# Designing a minibinder for adenosine 5'-phosphosulfate reductase

The binder covers a surface of adenosine 5'-phosphosulfate reductase where two stretches of the chain meet. One is a histidine-rich loop running into a helix, and the other mixes aromatic and charged side chains.

Target sequence: MLPSEKQLLVNDLNNQFRHHGATHVIDAVLMHRVLGQVAMVSSFGAESAALLHLIAITQPDTPVLFIDTNMLFVETLVYQSDLAEQLGLKNLRILRVDPATIAKHDPNNTLHKDTPDNCCHFRKTSVLKHALAPFDGWITGRKRYHGNQRAALEFFEYDAPNDKFKINPLAHWRVEDVAEYFAANNLPPHPLVAKGYPSIGCKPCTMPVGIADDVRSGRWQARAKTECGIHFEIKSLTPAEDMT

Starting binder, 64 residues: MSKVEKLMEKLEKMLEKNSDDFKLISQEYNDKEIKEIRIITKEGEILTYKNYLYLKIFLRQFED

Folding the sequences together gives this model.
Amino acid sequence: MLPSEKQLLVNDLNNQFRHHGATHVIDAVLMHRVLGQVAMVSSFGAESAALLHLIAITQPDTPVLFIDTNMLFVETLVYQSDLAEQLGLKNLRILRVDPATIAKHDPNNTLHKDTPDNCCHFRKTSVLKHALAPFDGWITGRKRYHGNQRAALEFFEYDAPNDKFKINPLAHWRVEDVAEYFAANNLPPHPLVAKGYPSIGCKPCTMPVGIADDVRSGRWQARAKTECGIHFEIKSLTPAEDMT
Amino acid sequence: MSKVEKLMEKLEKMLEKNSDDFKLISQEYNDKEIKEIRIITKEGEILTYKNYLYLKIFLRQFED
């Protein structure tokens, strides 16, 4: 399929699904394969269990890609294992930067301080690009920002530079919808949420909230992630960071 | 009025305002939960909502 045909397909799907919800979108991509072979990419962070649960109850064999940057909280690593087991996910794939590559590019684990964009690139983006090579697209947990409704995120995107489809089933969700879904399905929260971490990434770049009370759900956290560069957006290949 | 009854009232108002685009096929609910709401679009697509949260999110797109 040519890139122009892929963009037309996305346009048609967005029109077709304009009144549909998360479950309809997930069914279309997993059960009817309207965009070919897809994987989910998850950070197993503060909000991740909602989309992971939706994937699990629809098709537990769906490939779920989790990037272990070697800089994550131990709580996240334990949570990822426990949650995947609890949800019955059958195709979890833990992706890691090759030790030889770390030894070559960041032997002292200091890039996050000096050149955070390079740290994020080799630990997350390059690993993800390689892992996504056999897939036509990937599922993210991104949600719309609802302040003035100007940044309308669509269900389906074509990322032409990387020749991948992106699927955003939670595009119409708000933070309170995620919280309601957790409660309705008894989903376990990330253990660091109770400790003041409303958004969770790598340990050096994640800070608890306690200063900006009006943005406790993630604004201060988003600023910390941006300063570290681990959550720096690299063209639509950093999906899980937008879920917090 | 229960949360479910309030949400169903919103659905009824949306369907009246948008009757050229949507028709209710079936509804199954009680005071505590929505079990299944089915709506057909003018294109013939069937939208199925099996709980309160999903219907709430759908109806949000029609709020002023």

All structures and outcomes here are computed, and none has been checked by experiment. Each design makes substitutions in the reference, the best binder so far, and is compared with it.

1. Q: Which binds more strongly, the reference or a design with glutamate 45 to glutamine and leucine 53 to tyrosine? A: The reference, by a wide predicted margin. Its Leu53, in the second helix, rests against target Asp177, Glu180 and Tyr181, while its Glu45, on the third strand, only grazes target Gln16 and His20. The design has no reliable pose to show which substitution hurts.

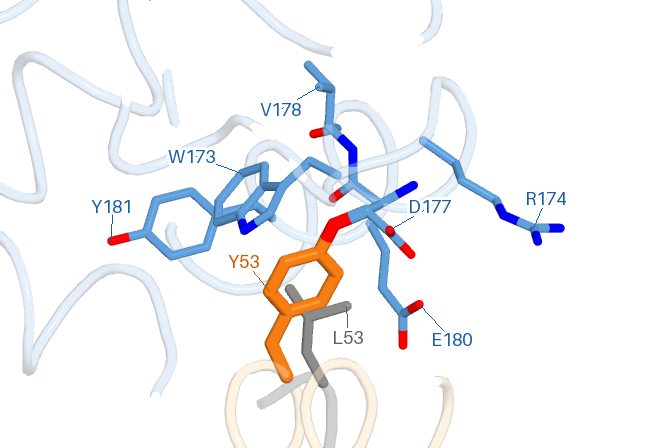
Leucine 53 to tyrosine near target Asp177, Glu180 and Tyr181, with the old side chain gray, the new orange and target residues blue. Here and below, any dashes link polar atoms that lie close in one sampled model; the description keeps to bonds found in a majority of the models.

2. Q: Would isoleucine 57 to phenylalanine and phenylalanine 62 to asparagine tighten or loosen the grip? A: Loosen it greatly, in the prediction. On the reference's second helix, Ile57 fits against target His172, Trp173 and Asp177, and Phe62 against target His19. Crowding at one site or a missing ring at the other may explain why no convincing complex forms.

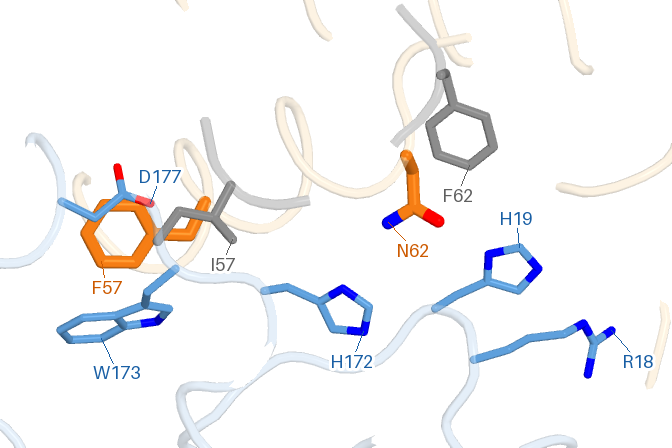
Isoleucine 57 to phenylalanine and phenylalanine 62 to asparagine, near target His19, His172 and Trp173.

3. Q: Is affinity likely to rise or fall with phenylalanine 22 to methionine and arginine 60 to methionine? A: It is predicted to fall sharply. Binder Phe22, on the first strand, touches target His19. Binder Arg60 forms a salt bridge with target Asp177 and hydrogen-bonds to the His172 backbone. Methionine's side chain can do neither, perhaps explaining the uncertain placement.

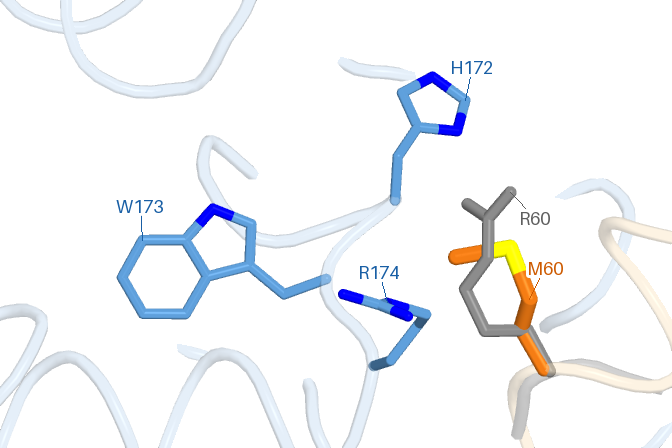
Arginine 60 to methionine near target His172, Trp173 and Arg174, with the reference overlaid on the new pose.

4. Q: After glutamate 45 to tyrosine, tyrosine 49 to phenylalanine and isoleucine 57 to lysine, is binding more or less avid? A: Far less avid, as modelled, with no dependable pose. Binder Tyr49 hydrogen-bonds to the target's His19 backbone, and phenylalanine lacks the necessary hydroxyl. Lysine also brings a positive charge where isoleucine meets target rings. Either could contribute.

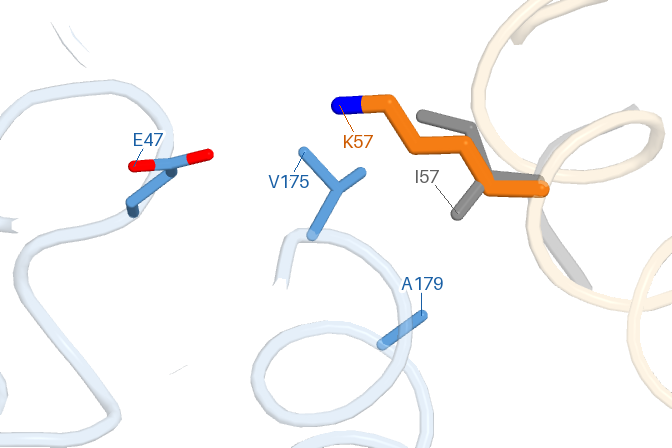
Isoleucine 57 to lysine near target Glu47, Val175 and Ala179, with the reference overlaid on the new pose.

5. Q: How does a design with arginine 60 to phenylalanine and phenylalanine 62 to aspartate rank against the reference? A: The reference is predicted to bind much more strongly. The design finds no clear placement, plausibly because it gives up both a salt bridge to target Asp177 and ring packing against target His19.

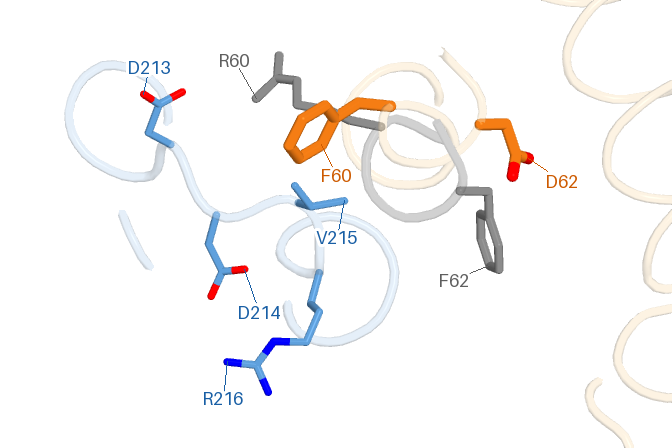
Arginine 60 to phenylalanine and phenylalanine 62 to aspartate near target Asp213 through Arg216, with the reference overlaid on the new pose.

6. Q: Would phenylalanine 22 to serine and leucine 47 to glutamine tighten or loosen the hold? A: The computed hold is far looser, and the pose uncertain. In the reference, these strand residues lean on target His19 and His20, respectively. Polar replacements probably cover the histidine rings less well.

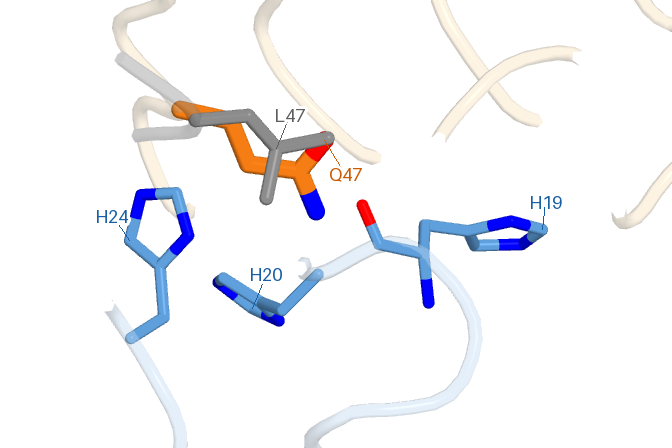
Leucine 47 to glutamine near target His19, His20 and His24.

7. Q: Does the binder gain or lose affinity with lysine 56 to histidine and glutamine 61 to aspartate? A: It is expected to lose a great deal. Binder Lys56 pairs with target Asp177 and Glu180, and binder Gln61 hydrogen-bonds to target His19. Mostly neutral histidine is probably a poor partner for those acids, though there is no trustworthy pose to inspect.

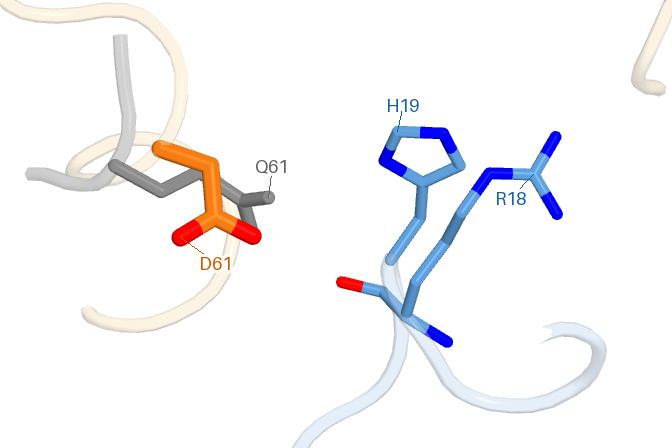
Glutamine 61 to aspartate near target Arg18 and His19.

8. Q: After glutamate 43 to tryptophan, leucine 47 to tyrosine and glutamine 61 to serine, does the design bind more or less avidly? A: Much less avidly, the prediction suggests, with no settled placement. The binder's loop residue Glu43 forms a salt bridge with target Arg18, which tryptophan cannot replace. Altered contacts with target His19 and His20 may add to the cost.

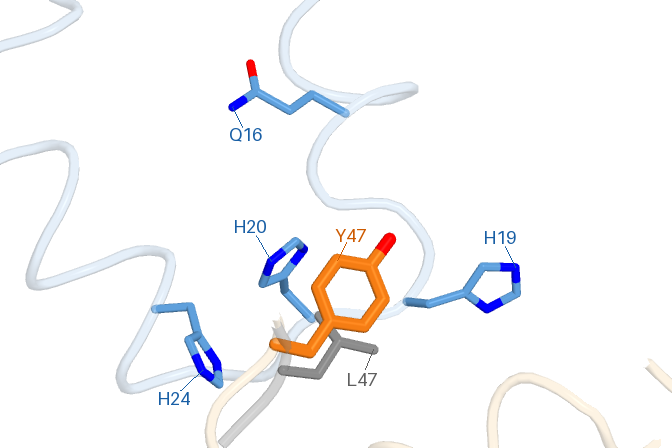
Leucine 47 to tyrosine near target Gln16, His19, His20 and His24.

9. Q: Which binds more strongly, the reference or a design with leucine 53 to phenylalanine and tyrosine 54 to aspartate? A: The design is predicted to be stronger and becomes the reference. Binder Phe53 keeps leucine's contacts with target Glu180 and Tyr181 and trades Asp177 for Trp173. Where binder Tyr54 lies against target Thr23 and Tyr181, Asp54 nestles against target Gly21, Thr23 and His24, hydrogen-bonding to Thr23 and the Ala22 backbone. A target helix begins here, and its exposed backbone amides probably suit a small acid, although neither substitution is tested alone. Elsewhere, binder Lys3 gains a salt bridge to target Glu180 and binder Asn51 a hydrogen bond to target Thr23, while binder Leu47, Ile57 and Gln61 each lose a contact.

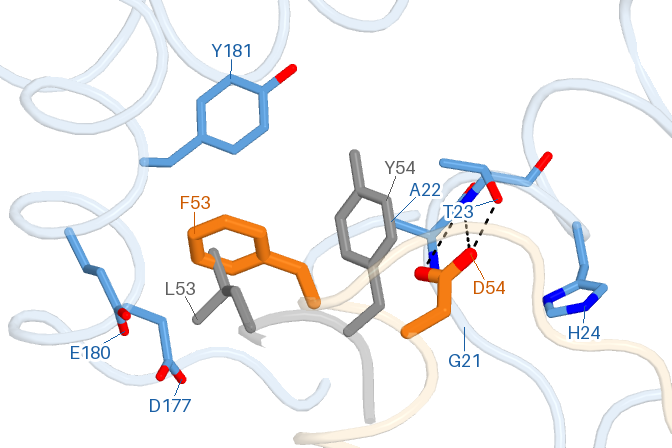
Tyrosine 54 to aspartate and leucine 53 to phenylalanine, near target Ala22, Thr23, Glu180 and Tyr181.

10. Q: Would lysine 56 to tyrosine, isoleucine 57 to leucine and arginine 60 to tryptophan tighten or loosen the grip? A: Loosen it severely, as computed, leaving no credible pose. The binder's second helix loses both positive charges facing target Asp177, a likely cause. Leucine may also fit differently against target His172 and Trp173.

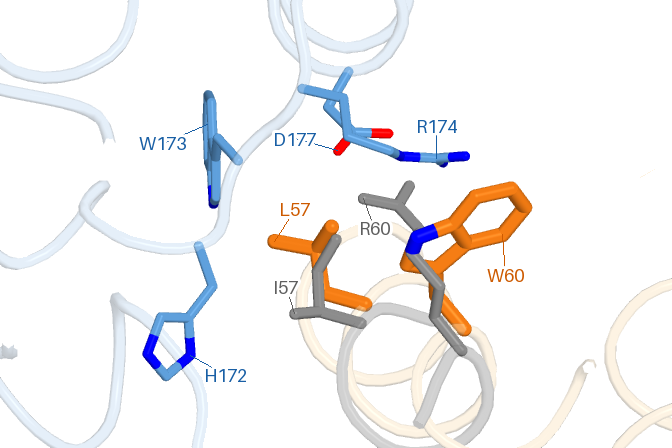
Arginine 60 to tryptophan and isoleucine 57 to leucine, near target His172, Trp173, Arg174 and Asp177.

11. Q: Is affinity likely to rise or fall with aspartate 54 to serine, phenylalanine 58 to arginine and glutamine 61 to threonine? A: A large fall is predicted, with the placement unresolved. Serine may not reproduce aspartate's hydrogen bonds, and arginine replaces a ring lying against target His19. Binder Gln61 only brushes the target in this reference.

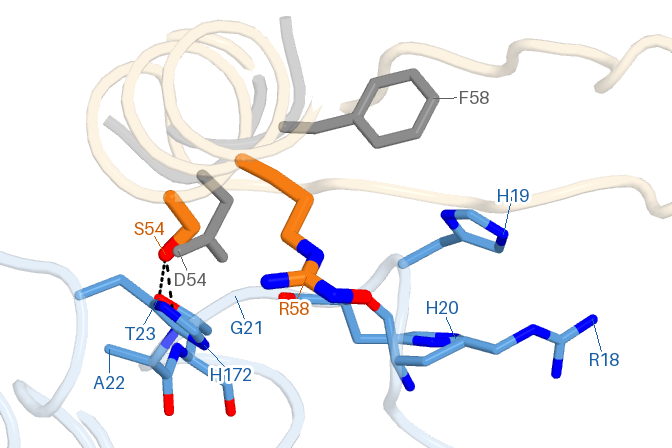
Aspartate 54 to serine and phenylalanine 58 to arginine, near target His19, Ala22 and Thr23.

12. Q: After lysine 3 to leucine and threonine 48 to tyrosine, is binding more or less avid? A: Less avid, as modelled. Binder Tyr48 keeps threonine's backbone hydrogen bond to target His24 and adds packing there. However, the binder's first helix loses its salt bridge from Lys3 to target Glu180, which may outweigh that addition.

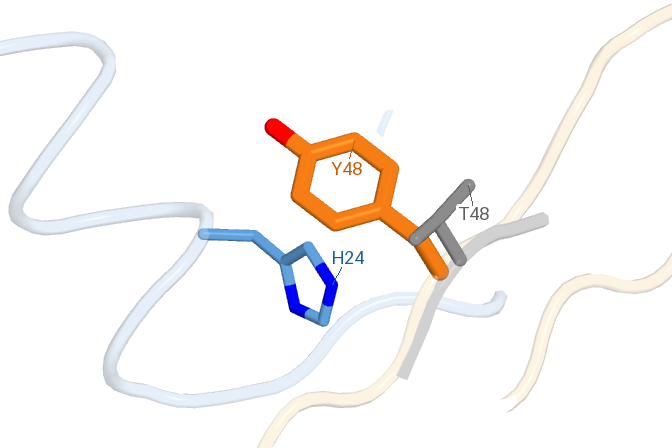
Threonine 48 to tyrosine beside target His24.

13. Q: How does a design with threonine 48 to leucine, asparagine 51 to alanine and aspartate 54 to glutamine rank? A: The reference is predicted to bind far more strongly. The backbone bond to target His24 survives, but binder Ala51 makes no lasting contact and binder Gln54 merely rests on target Thr23. Losing the hydrogen bonds at the target helix's start is the likeliest explanation.

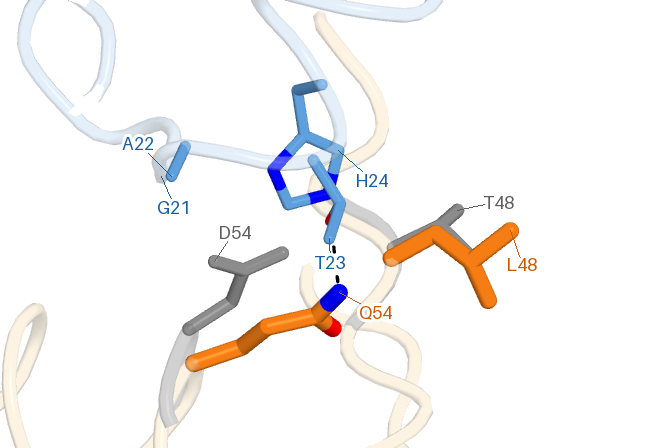
Aspartate 54 to glutamine and threonine 48 to leucine, near target Gly21 through His24.

14. Q: Would lysine 50 to asparagine, isoleucine 57 to glutamate and arginine 60 to tyrosine tighten or loosen the hold? A: Likely neither; predicted binding is about equal, so the reference stays. Binder Glu57 adds hydrogen bonds to target Trp173 and the Ala22 backbone. Binder Tyr60 hydrogen-bonds to target Asp177 in place of the salt bridge and removes a like charge beside target Arg174, which now pairs with binder Glu63. Binder Lys3 and Asn51 lose their bonds, so gains and losses may cancel. Position 50 stays out of steady contact.

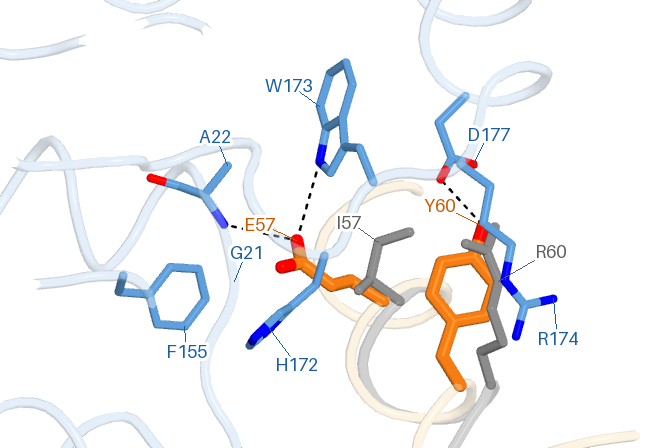
Isoleucine 57 to glutamate and arginine 60 to tyrosine, near target Ala22, Trp173, Arg174 and Asp177.

15. Q: Does the binder gain or lose affinity with phenylalanine 53 to aspartate, aspartate 54 to histidine and arginine 60 to lysine? A: It is expected to lose heavily, and no reliable complex emerges. An acid at binder position 53 may repel target Glu180, histidine may fit poorly against target Thr23, and lysine keeps arginine's charge but not its shape.

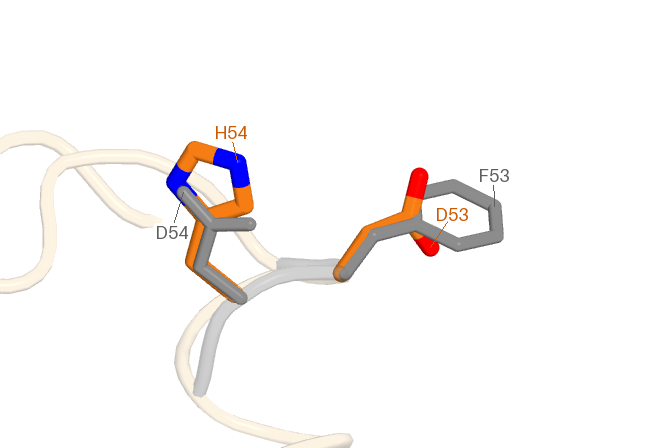
Aspartate 54 to histidine and phenylalanine 53 to aspartate, with the reference overlaid on the new pose and no target residue close enough to draw.

16. Q: After asparagine 18 to tyrosine, aspartate 31 to proline and aspartate 54 to phenylalanine, does the design bind more or less avidly? A: Less avidly, the prediction suggests. The first two sit in binder loops without lasting target contact. Binder Phe54 touches target Thr23 but loses aspartate's hydrogen bonds, and binder Lys3, Asn51 and Lys56 each lose a polar contact. New packing elsewhere apparently cannot compensate.

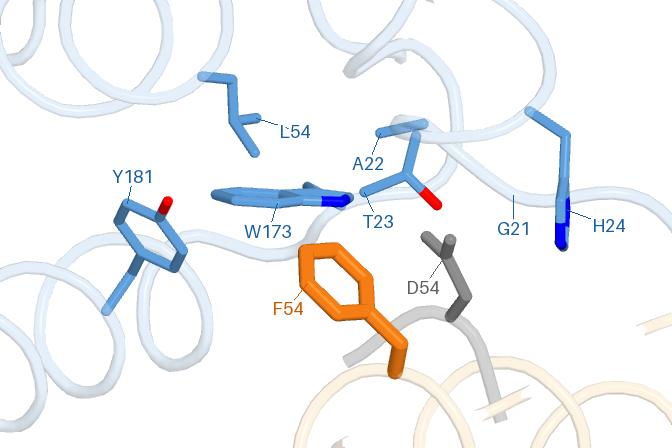
Aspartate 54 to phenylalanine near target Ala22, Thr23, Trp173 and Tyr181.

17. Q: Which binds more strongly, the reference or a design with isoleucine 39 to leucine and aspartate 64 to glutamate? A: The design, as computed, so it becomes the reference. Neither position, on the binder's second strand and at its tail, contacts the target steadily before or after. Binder Ile57 regains contact with target Asp177, but the contacts offer no direct explanation.

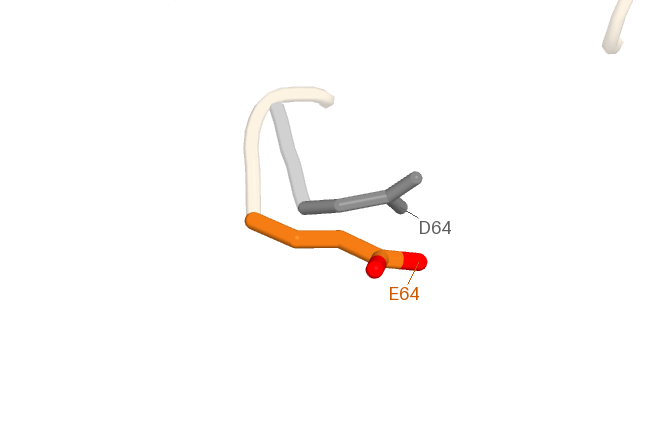
Aspartate 64 to glutamate, with no target residue close enough to draw.

18. Q: Would serine 26 to glutamate, isoleucine 34 to valine and isoleucine 40 to glutamate tighten or loosen the grip? A: Tighten it, in the prediction, and all three are kept. They lie on the binder's first two strands, where neither old nor new residues engage the target consistently, so contacts leave this gain unexplained.

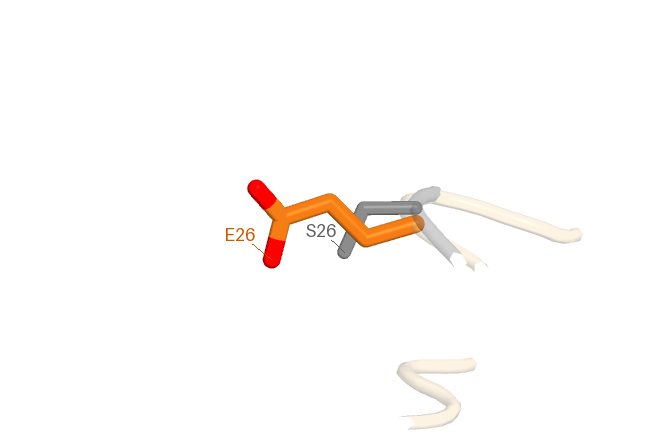
Serine 26 to glutamate, with no target residue close enough to draw.

Design 18, which also carries the substitutions of designs 9 and 17, is the best overall. It has a confidently modelled interface and is predicted to bind far better than the start.

Final sequence: MSKVEKLMEKLEKMLEKNSDDFKLIEQEYNDKEVKEIRLETKEGEILTYKNYFDLKIFLRQFEE

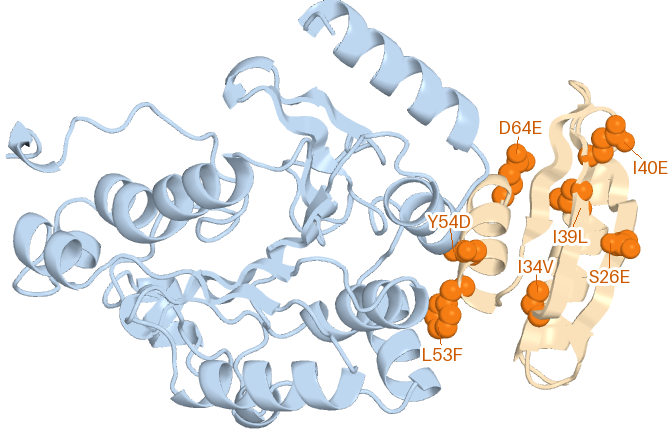
The final complex, with the target pale blue, the binder pale orange and side chains that differ from the start as orange spheres.

What does this target want? The predictions favor a binder helix with phenylalanine at 53, against target Trp173 and Tyr181, together with aspartate at 54, hydrogen-bonding to target Ala22 and Thr23 with support from binder Asn51. They favor positive side chains at binder positions 3, 56 and 60, facing target Asp177 and Glu180, and isoleucine at 57 against target His172 and Trp173. A design combining Glu57 and Tyr60 fares about as well as its reference, so other polar arrangements seem possible.

Along the target's histidine-rich stretch, the favored binder covers His19 with hydrophobic side chains at 22, 47 and 58, and meets Arg18 with glutamates at 43 and 45. Binder Tyr49 hydrogen-bonds to the target's His19 backbone, and the binder backbone at 48 bonds to target His24.

The predictions discourage replacing binder Asp54, putting polar residues in place of the rings around target His19, and removing salt bridges without supplying new bonds. Because every design changes several residues, each single-position preference remains an inference.